# Substitutions in a minibinder against the putative NAD(P)H nitroreductase ydjA

The target is the putative NAD(P)H nitroreductase ydjA from Gammaproteobacteria.

Target sequence: MAFFVIEGEGRERFSAILEQGAIAAGSDDKAIDKARNAPFRAPLIITVVAKCEENHKVPRWEQEMSAGCAVMAMQMAAVAQGFGGIWRSGALTESPVVREAFGCREQDKIVGFLYLGTPQLKASTSINVPDPTPFVTYF

Starting binder sequence: GDNDERRIRLESATITESTSEDGNETIDTTIIVMRFDRINPRGDVRTRYAYINNPDTYRKDDDGDWSLSINVPIYSEDDDGEELIGSFSIS

Folding the sequences together gives this model.
């Protein structure tokens, strides 16, 4: 897998890449603006790429899951130190423009953009425990 | 205090590979080091680290089938030194 560190002035370059990806996708002005502004929400963004091997001993989706485990581990480590993180994905991870900027081959996958920083959380006002019935099936 | 600046950085990410003598096991180990700084208004810096040791183990079983085992132990500094704060395993 590969890690791309985006911080400081690198966030401006990432902003331009995301904007170009949104334009190339034919996004409306609101979506383009959202893409351009996204990198400025956190001081650190880590792009994680699953560098998948074709004809590997295990399927590509397991290789992608391994990269996803690394993302989740980094987010948990940040939380343990009193920081916050948001694992972002979506259509821009599939953009040819964005994929090229991160050196993706056809078989590679951007598993996400991990936004890390000081949390700006308001105190949680409630914890709702939903009814699990619609989501749980016993075999 | 509340006036302290806090910084988070990816310090390093390295990948190493090993293969067993019989060729039935390959381990790709990703080591990730994260750095956390706390900077008071006077400019004094206190640094803590977190360590992610992520071995991807590819193993051939007795039936000749390959599987991936993922085990991601996460270590983070606290008042007592480095402590395991979580682990993920898939096999």
């Amino acid at each position: 897998m590969a890690f791309f560190v985006i911080e400081g002035e690198g966030r401006e370059r990432f902003s331009a890449i995301l904007e170009q990806g949104a334009i190339a996708a034919g996004s409306d002005d609101k979506a383009i603006d959202k893409a351009r502004n996204a990198p400025f929400r956190a001081p650190l963004i880590i792009t994680v790429v699953a560098k998948c091997e074709e004809n590997h001993k295990v399927p590509r989706w397991e290789q992608e899951m391994s990269a996803g485990c690394a993302v989740m581990a980094m987010q948990m480590a940040a939380v343990a130190q009193g920081f916050g993180g948001i694992w972002r994905s979506g259509a821009l991870t599939e953009s040819p423009v964005v994929r090229e900027a991160f050196g993706c081959r056809e078989q590679d996958k951007i598993v996400g953009f991990l936004y890390l920083g000081t949390p700006q959380l308001k105190a949680s006002t409630s914890i709702n425990v939903p009814d699990p019935t619609p989501f749980v099936t016993y075999f | 205090g509340d006036n302290d600046e806090r910084r988070i950085r990816l310090e390093s990410a390295t990948i190493t590979e090993s293969t067993s003598e019989d060729g039935n096991e390959t381990i790709d180990t990703t080591i990730i080091v994260m750095r956390f700084d706390r900077i008071n208004p006077r400019g004094d810096v206190r640094t803590r680290y977190a360590y992610i040791n992520n071995p991807d183990t590819y193993r051939k079983d007795d039936d000749g089938d390959w599987s991936l085992s993922i085990n991601v132990p996460i270590y983070s500094e606290d008042d007592d030194g480095e402590e395991l704060i979580g682990s993920f395993s898939i096999s």

All structures and outcomes here are computational predictions, and none comes from an assay.

## The binder's strands around target Met1, Gln81 and Phe83

Round 1 introduces I15E, R38Y and N54V. The binder's Ile15 rests on target Met1, Arg38 has no lasting contact, and Asn54 grazes target Met1, Ser66 and Ala70. The substitutions leave a stronger predicted binder, and all are carried forward. Tyr38 hydrogen-bonds to the backbone of target Gln81 and lies against Phe83, Val54 meets target Met1 and Ala70, and Glu15 makes no regular contact. The ring and the valine plausibly suit these nonpolar surfaces, although their contributions cannot be separated.

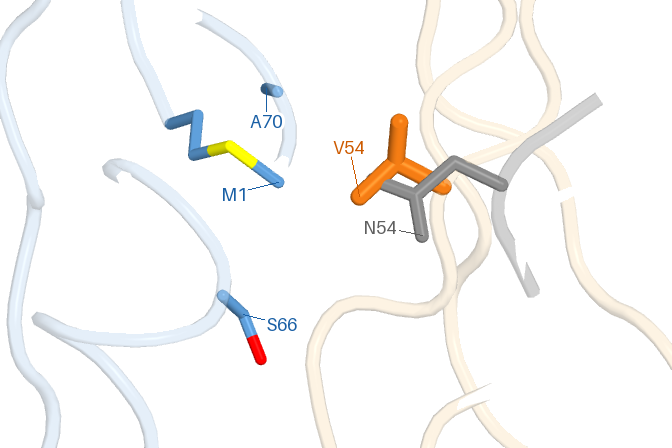
N54V beside target Met1, Ser66 and Ala70, with the old side chain gray, the new one orange and target residues blue. Only one of the repeated predictions is pictured each time, with dashes for its possible hydrogen bonds; the text follows the consensus of the predictions, so the two can differ.

Round 2 pairs A13R with F36L. Ala13, on strand 1, touches target Phe3, while Phe36, on strand 2, lies against target Ala78, Gln81 and Phe83. Relative to the best design so far, the pair is likely very detrimental to binding. The variant cannot be placed reliably on the target, so its contacts are unknown. Crowding by arginine or loss of the aromatic ring could be responsible.

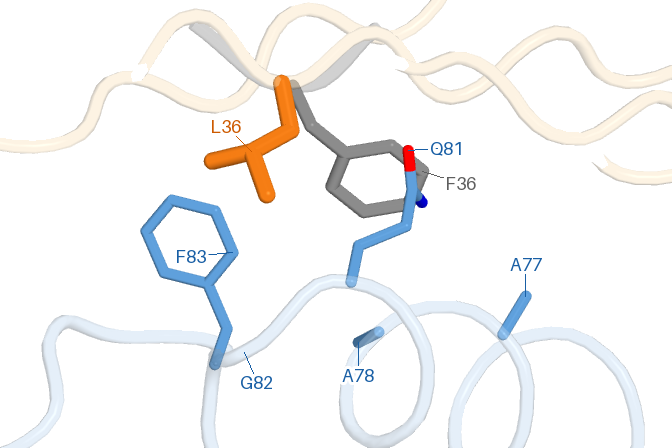
F36L with target Ala77, Ala78, Gln81, Gly82 and Phe83.

Round 3 concerns R48N and F88M. Arg48, on strand 3, hydrogen-bonds to target Gln81, and Phe88, on strand 5, covers target Met76 and Ala77. Predicted binding holds about level, and neither substitution is kept. Asn48 preserves the hydrogen bond and Met88 reaches the same residues as the ring, suggesting that each can stand in for its predecessor here.

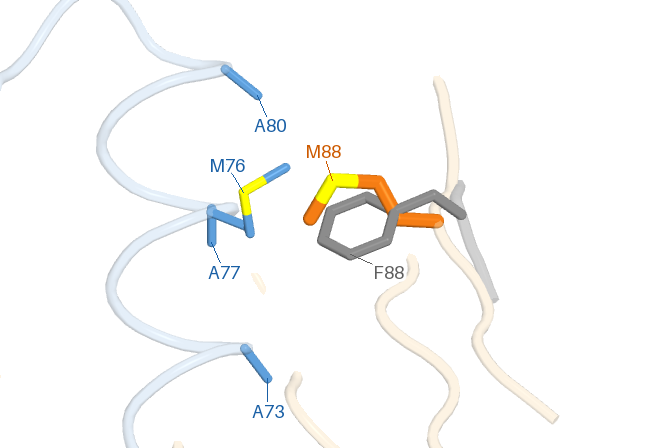
F88M with target Ala73, Met76, Ala77 and Ala80.

Round 4 combines L10M with F88Y. Leu10, on strand 1, sits against target Val5 and Ile46, and Phe88 against target Met76 and Ala77. In this variant, the modelled hold on the target is essentially unchanged, and the pair is not adopted. Met10 retains leucine's partners and adds target Phe3, as suits a flexible hydrophobic chain. Tyr88 gives up target Met76 but hydrogen-bonds to the backbone of Ala77, perhaps an even exchange.

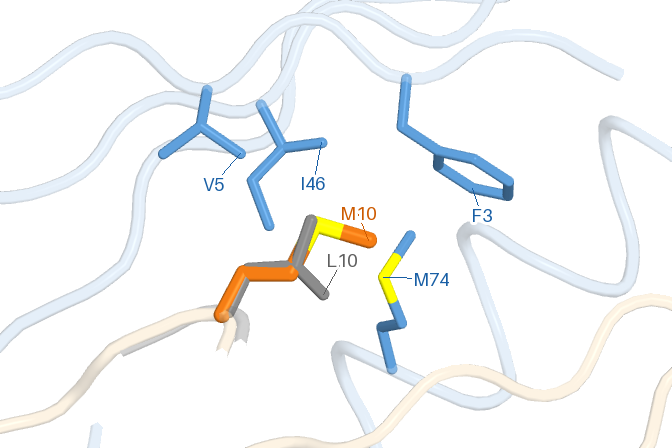
L10M with target Phe3, Val5, Ile46 and Met74.

Round 5 makes I31T on strand 2 and E82Y on strand 5, where neither original residue consistently touches the target. If both are introduced, binding is predicted to improve greatly, and this variant becomes the best design so far. The new side chains also stay clear of the target. Elsewhere, binder Glu15 gains a hydrogen bond to the backbone of target Met1, and binder Ile32 and Arg48 settle against target Ala70 and Gln81, while other contacts lapse. These shifts do not readily explain the gain, which may arise through the binder's own fold.

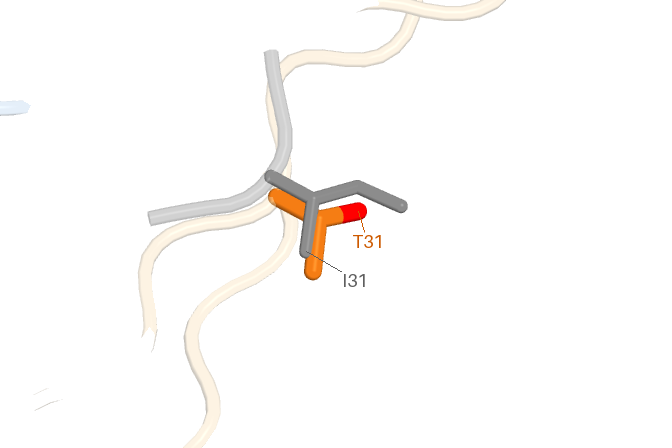
I31T, with no target residue near enough to be drawn.

## The target's hydrophobic strands and neighboring helix

Round 6 introduces A13L, Y38L and A50I. Ala13 touches target Phe3, Tyr38 engages target Gln81 and Phe83, and Ala50 only brushes target Ala77. The change seems to hurt predicted binding badly and is discarded. Leu13 still meets target Phe3 and Ile50 reaches Ala77 and Gln81, but Leu38 loses the hydrogen bond and Phe83. Binder Arg6 also releases target Gly82 and Phe83. Extra bulk at the alanine sites, loss of the tyrosine, or both may unsettle this region.

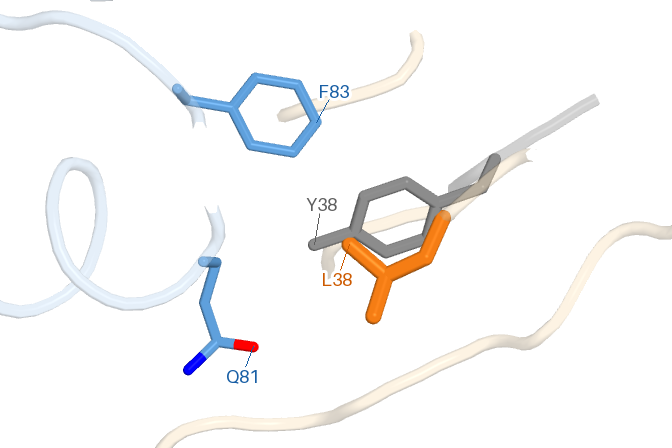
Y38L with target Gln81 and Phe83.

Round 7 tests L10K alone, replacing the leucine that lies against target Val5 and Ile46. It leaves a far weaker predicted binder. Lys10 reaches both of these target residues and Phe3 as well, so contact is not lacking. The likely cost is placing a charged amine in a hydrophobic patch, which uncharged methionine avoids.

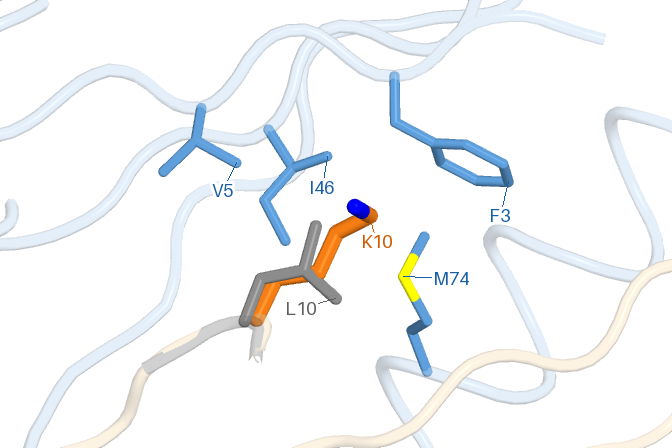
L10K with target Phe3, Val5, Ile46 and Met74.

Round 8 combines E15A, Y38R and I90F. Glu15 hydrogen-bonds to the backbone of target Met1, Tyr38 engages target Gln81 and Phe83, and Ile90, on strand 5, touches target Met65. The set is likely about neutral for binding, and the best design so far stands. Ala15 and Arg38 have no persistent target partners, whereas Phe90 spreads across target Trp61, Glu62 and Met65. The larger ring may offset the losses, but it is not tested alone.

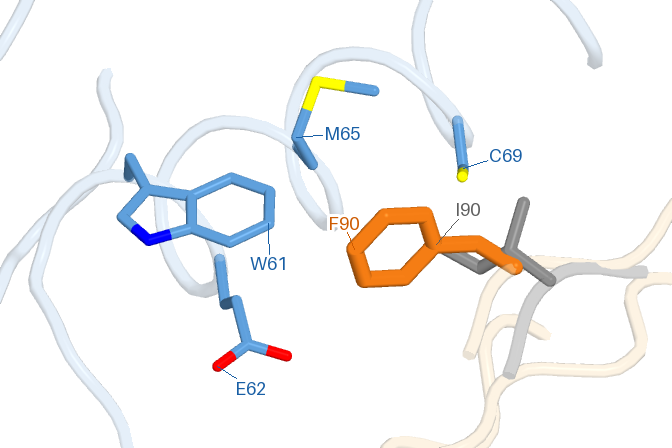
I90F with target Trp61, Glu62, Met65 and Cys69.

Round 9 concerns Y38V and F88V. Tyr38 holds target Gln81 and Phe83, and Phe88 now lies over target Cys69, Ala73 and Met76. Predicted binding worsens sharply, and the pair is rejected. The binder shifts on the target, with Val38 only skimming Gln81, Val88 out of regular contact, and binder Arg6 detached from Gly82 and Phe83. Valine is probably too short to replace a ring at one or both sites.

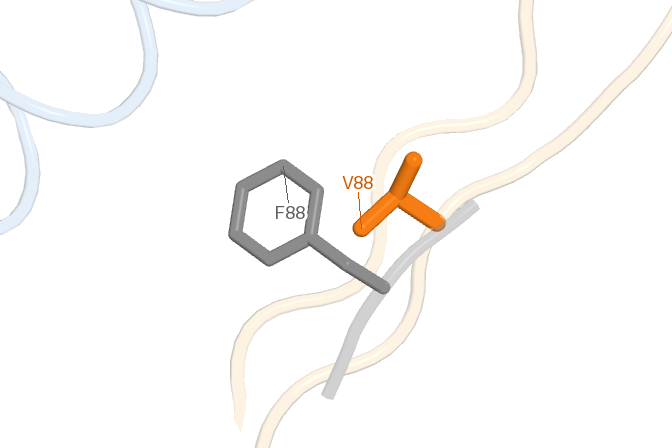
F88V with the earlier binder superimposed on the variant, and no target residue near enough to be drawn.

Round 10 makes only F36V, replacing the ring that meets target Ala78, Gln81 and Phe83. In this variant, the computed hold on the target is much weaker. Val36 keeps target Gln81 and Phe83 but misses Ala78. Binder Ile8 gains target Ala78 while losing Leu44 and Leu116, and binder Tyr38 loses its backbone hydrogen bond to Gln81. Phe36 thus appears to fill a space that keeps its neighbors in position.

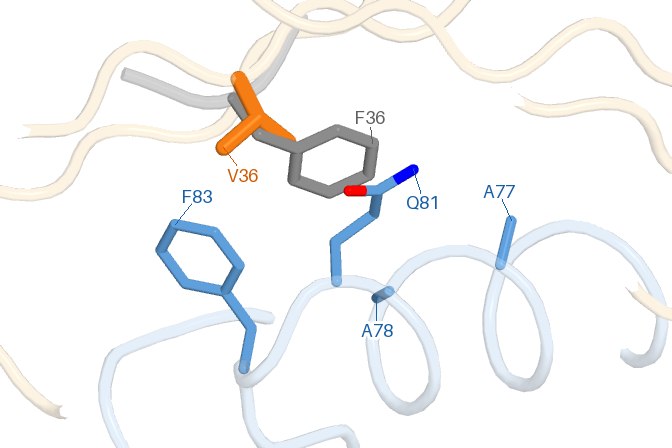
F36V with target Ala77, Ala78, Gln81 and Phe83.

Round 11 pairs I8M and A13R on strand 1. Ile8 nestles among target Leu44, Phe83 and Leu116, and Ala13 touches target Phe3. If these substitutions are made, binding is expected to weaken greatly. Met8 adds target Gly117 and Arg13 adds a hydrogen bond to the backbone of Met1, but binder Leu10, Glu15 and Thr30 lose target Ile46, Met1 and Phe3, respectively. Every variant enlarging Ala13 fares badly in the predictions, which suggests limited room, though each carries other substitutions.

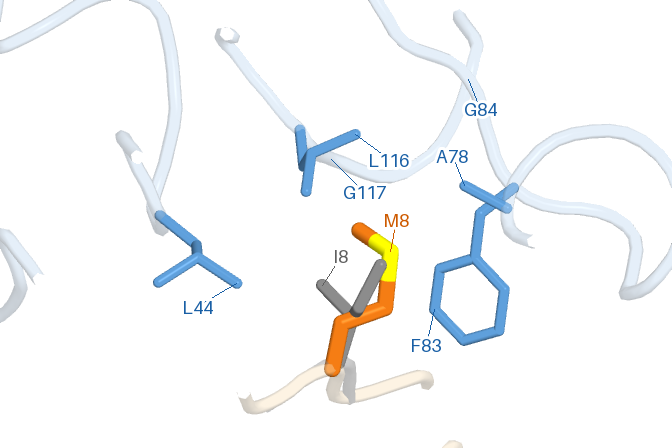
I8M with target Leu44, Ala78, Phe83, Leu116 and Gly117.

## Target Gln81 and the margins of the interface

Round 12 tests R48T, shortening the arginine that lies along target Gln81. The change seems to hurt predicted binding severely. Thr48 hydrogen-bonds to target Gln81, but binder Ser76 loses its own bond to that residue, and binder Leu68 leaves target Val58. Because asparagine is tolerated in round 3, on an earlier design and alongside F88M, length or charge alone is an incomplete explanation. Threonine's branched shape may disturb the arrangement around the glutamine.

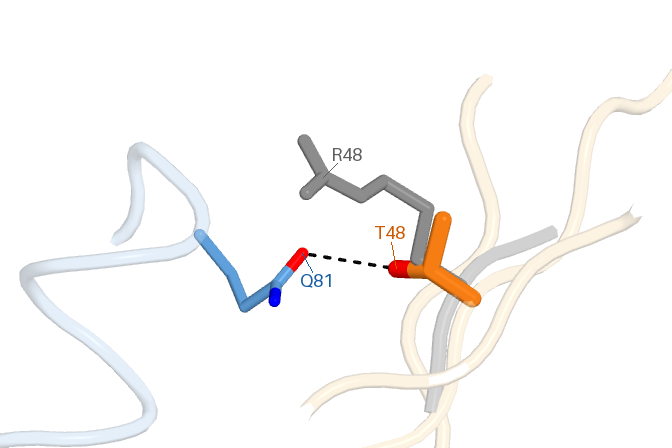
R48T with target Gln81.

Round 13 introduces E15V, Y38L and R48L. Glu15 bonds to the backbone of target Met1, Tyr38 engages target Gln81 and Phe83, and Arg48 flanks target Gln81. The substitutions leave a much weaker predicted binder, with no dependable placement on the target. None of the new side chains can form hydrogen bonds, so the target's glutamine may be poorly served, although there are no contacts to confirm this.

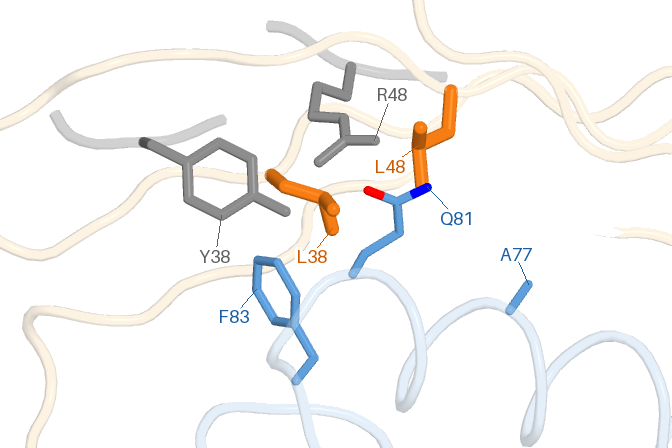
Y38L and R48L with target Ala77, Gln81 and Phe83, with the variant superimposed on the earlier design's position.

Round 14 combines R6Y, L10Q and I90F. Arg6 hydrogen-bonds to the backbone of target Gly82 and touches Phe83, Leu10 meets target Val5 and Ile46, and Ile90 meets target Met65. The combination is likely close to neutral for binding and is not retained. Tyr6 trades the hydrogen bond for target Thr118 while keeping Phe83, Gln10 adds target Phe3, and Phe90 again adds target Trp61 and Glu62. Uncharged glutamine may be easier to bury than lysine, or the new rings may mask its cost.

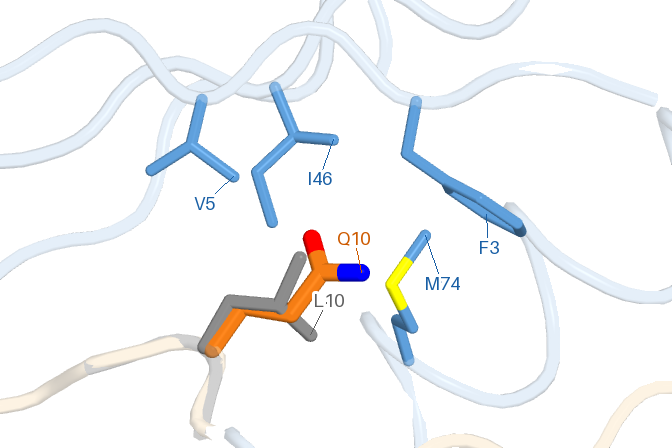
L10Q with target Phe3, Val5, Ile46 and Met74.

Round 15 concerns T26V and F88Y. Thr26, on strand 2, grazes target Lys57, and Phe88 covers target Cys69, Ala73 and Met76. Predicted binding worsens greatly, so both are dropped. Val26 lies against target Lys57, while Tyr88 hydrogen-bonds to the backbone of target Cys69 and Ala73 and leaves Met76. The hydroxyl may suit this part of the helix less well than its position by target Ala77 in round 4, but T26V could equally be responsible.

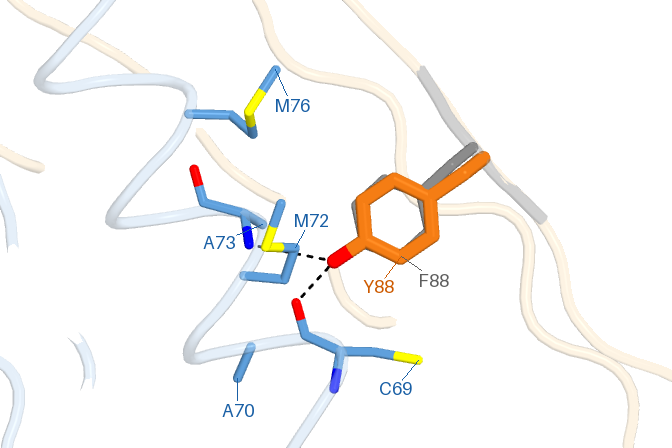
F88Y with target Cys69, Ala70, Met72, Ala73 and Met76.

Round 16 makes P55I on strand 3, where the proline has no sustained target contact. In this variant, the modelled hold on the target is stronger, and it becomes the best design so far. Ile55 does not engage the target either. However, binder Tyr38 and the backbone of binder Glu77 gain hydrogen bonds to target Gln81, while binder Glu15 loses its bond to Met1 and Phe88 leaves Ala73. Isoleucine favors strands and restores the backbone NH that proline lacks, so a more regular sheet is a plausible cause.

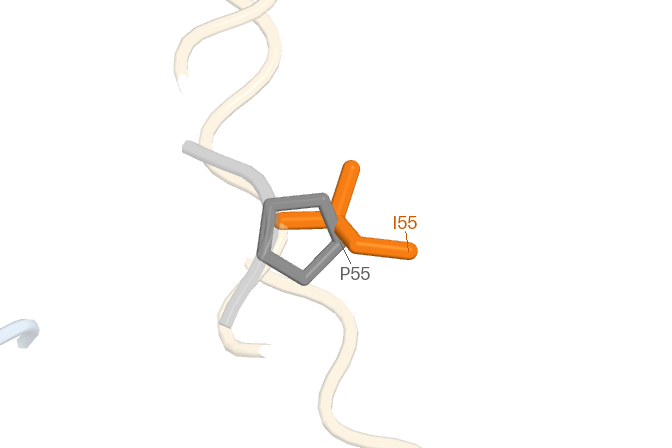
P55I, with no target residue near enough to be drawn.

Round 17 introduces R6L, D28I and S76R. Arg6 engages target Gly82 and Phe83, Asp28 has no stable contact, and Ser76, on strand 4, hydrogen-bonds to target Gln81. If all are introduced, binding is predicted to weaken, and they are not kept. Leu6 touches target Phe83 and Thr118 without a hydrogen bond, Ile28 stays clear, and Arg76 bonds to the backbone of target Ala80. Binder Arg48 and Glu77 also lose target Gln81, so disruption around that glutamine may contribute.

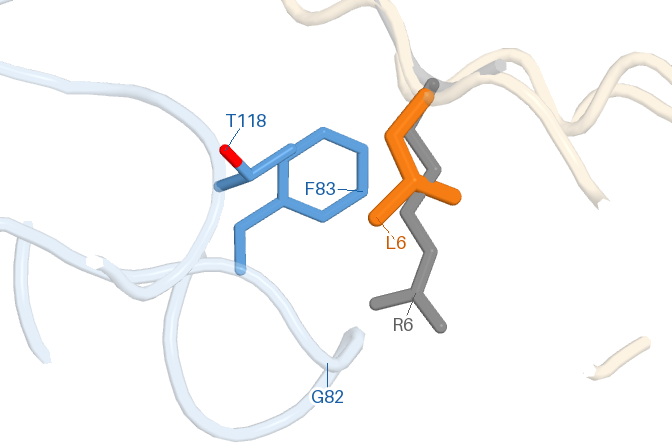
R6L with target Gly82, Phe83 and Thr118.

Round 18 pairs R9L with W66D. Arg9 lightly touches target Glu7 and Leu44, and Trp66, on strand 4, lies against target Lys57. The change seems to hurt predicted binding and is set aside. Leu9 only brushes target Leu44, and Asp66 still touches Lys57. Farther away, binder Ile74 loses target Met76 and Ala77, and Glu77 loses its bond to Gln81. An opposite charge may be a poor replacement for a broad ring against the lysine, though R9L may share the cost.

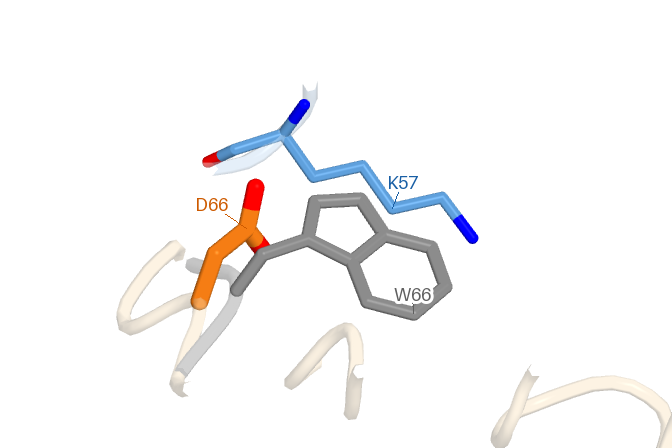
W66D with target Lys57.

Round 19 restores starting residues through E15I, Y38R and I55P. Glu15 grazes target Met1, Tyr38 bonds to the backbone and side chain of target Gln81 and touches Phe83, and Ile55 is out of contact. The reversions leave a far weaker predicted binder. Ile15 only skims target Met1, and neither Arg38 nor Pro55 engages the target. The result fits round 16 and suggests a cost for losing the tyrosine, here without Phe90 as possible compensation.

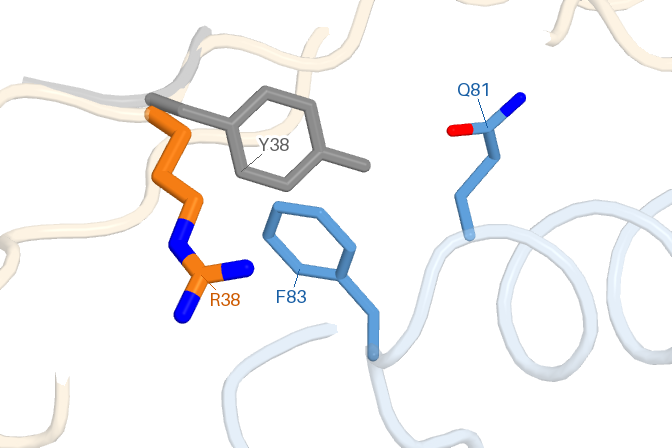
Y38R with target Gln81 and Phe83.

## The overall interface

The best design is that of round 16, carrying I15E, I31T, R38Y, N54V, P55I and E82Y. It is predicted to bind far better than the starting design, with a confidently modelled interface.

Final binder sequence: GDNDERRIRLESATETESTSEDGNETIDTTTIVMRFDYINPRGDVRTRYAYINVIDTYRKDDDGDWSLSINVPIYSEDDDGYELIGSFSIS

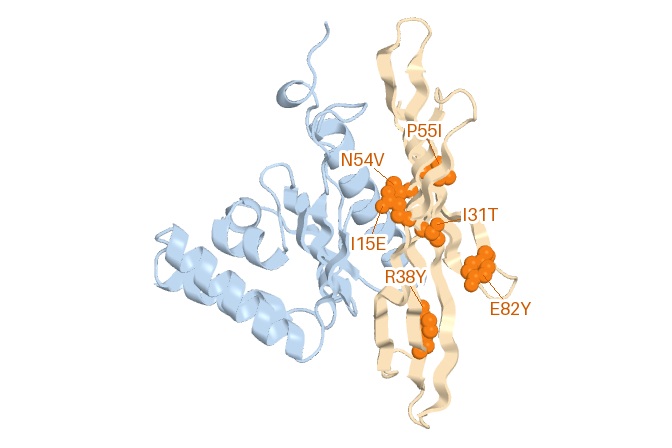
The whole final complex, with the target pale blue, the binder pale orange and side chains that differ from the start as orange spheres.

The predictions favor a broad hydrophobic sheet against this target. Binder Ile8 and Leu10 cover the target's strands at Val5, Leu44, Ile46 and Leu116, and Ala13 fits against Phe3. Binder Ile32, Met34, Ile52, Val54 and Ile74 cover the target helix from Ala70 to Ala77, with Phe88 and Ile90 at Cys69 and Met65. Binder Tyr58 and Trp66 lie against the target loop around Lys57. Single substitutions argue most directly for an uncharged, preferably hydrophobic residue at binder position 10 and a large ring at position 36.

Around target Gln81, Gly82 and Phe83, the predictions favor aromatic packing together with hydrogen bonds, supplied by binder Arg6, Phe36, Tyr38, Arg48, Ser76 and the backbone of Glu77. Away from the contact surface, they favor isoleucine over proline at position 55, and Thr31 with Tyr82 as a pair. They disfavor lysine at 10, valine at 36 and threonine at 48. On the weaker evidence of combined substitutions, they also disfavor bulk at 13, aliphatic residues at 38, and valine at 88.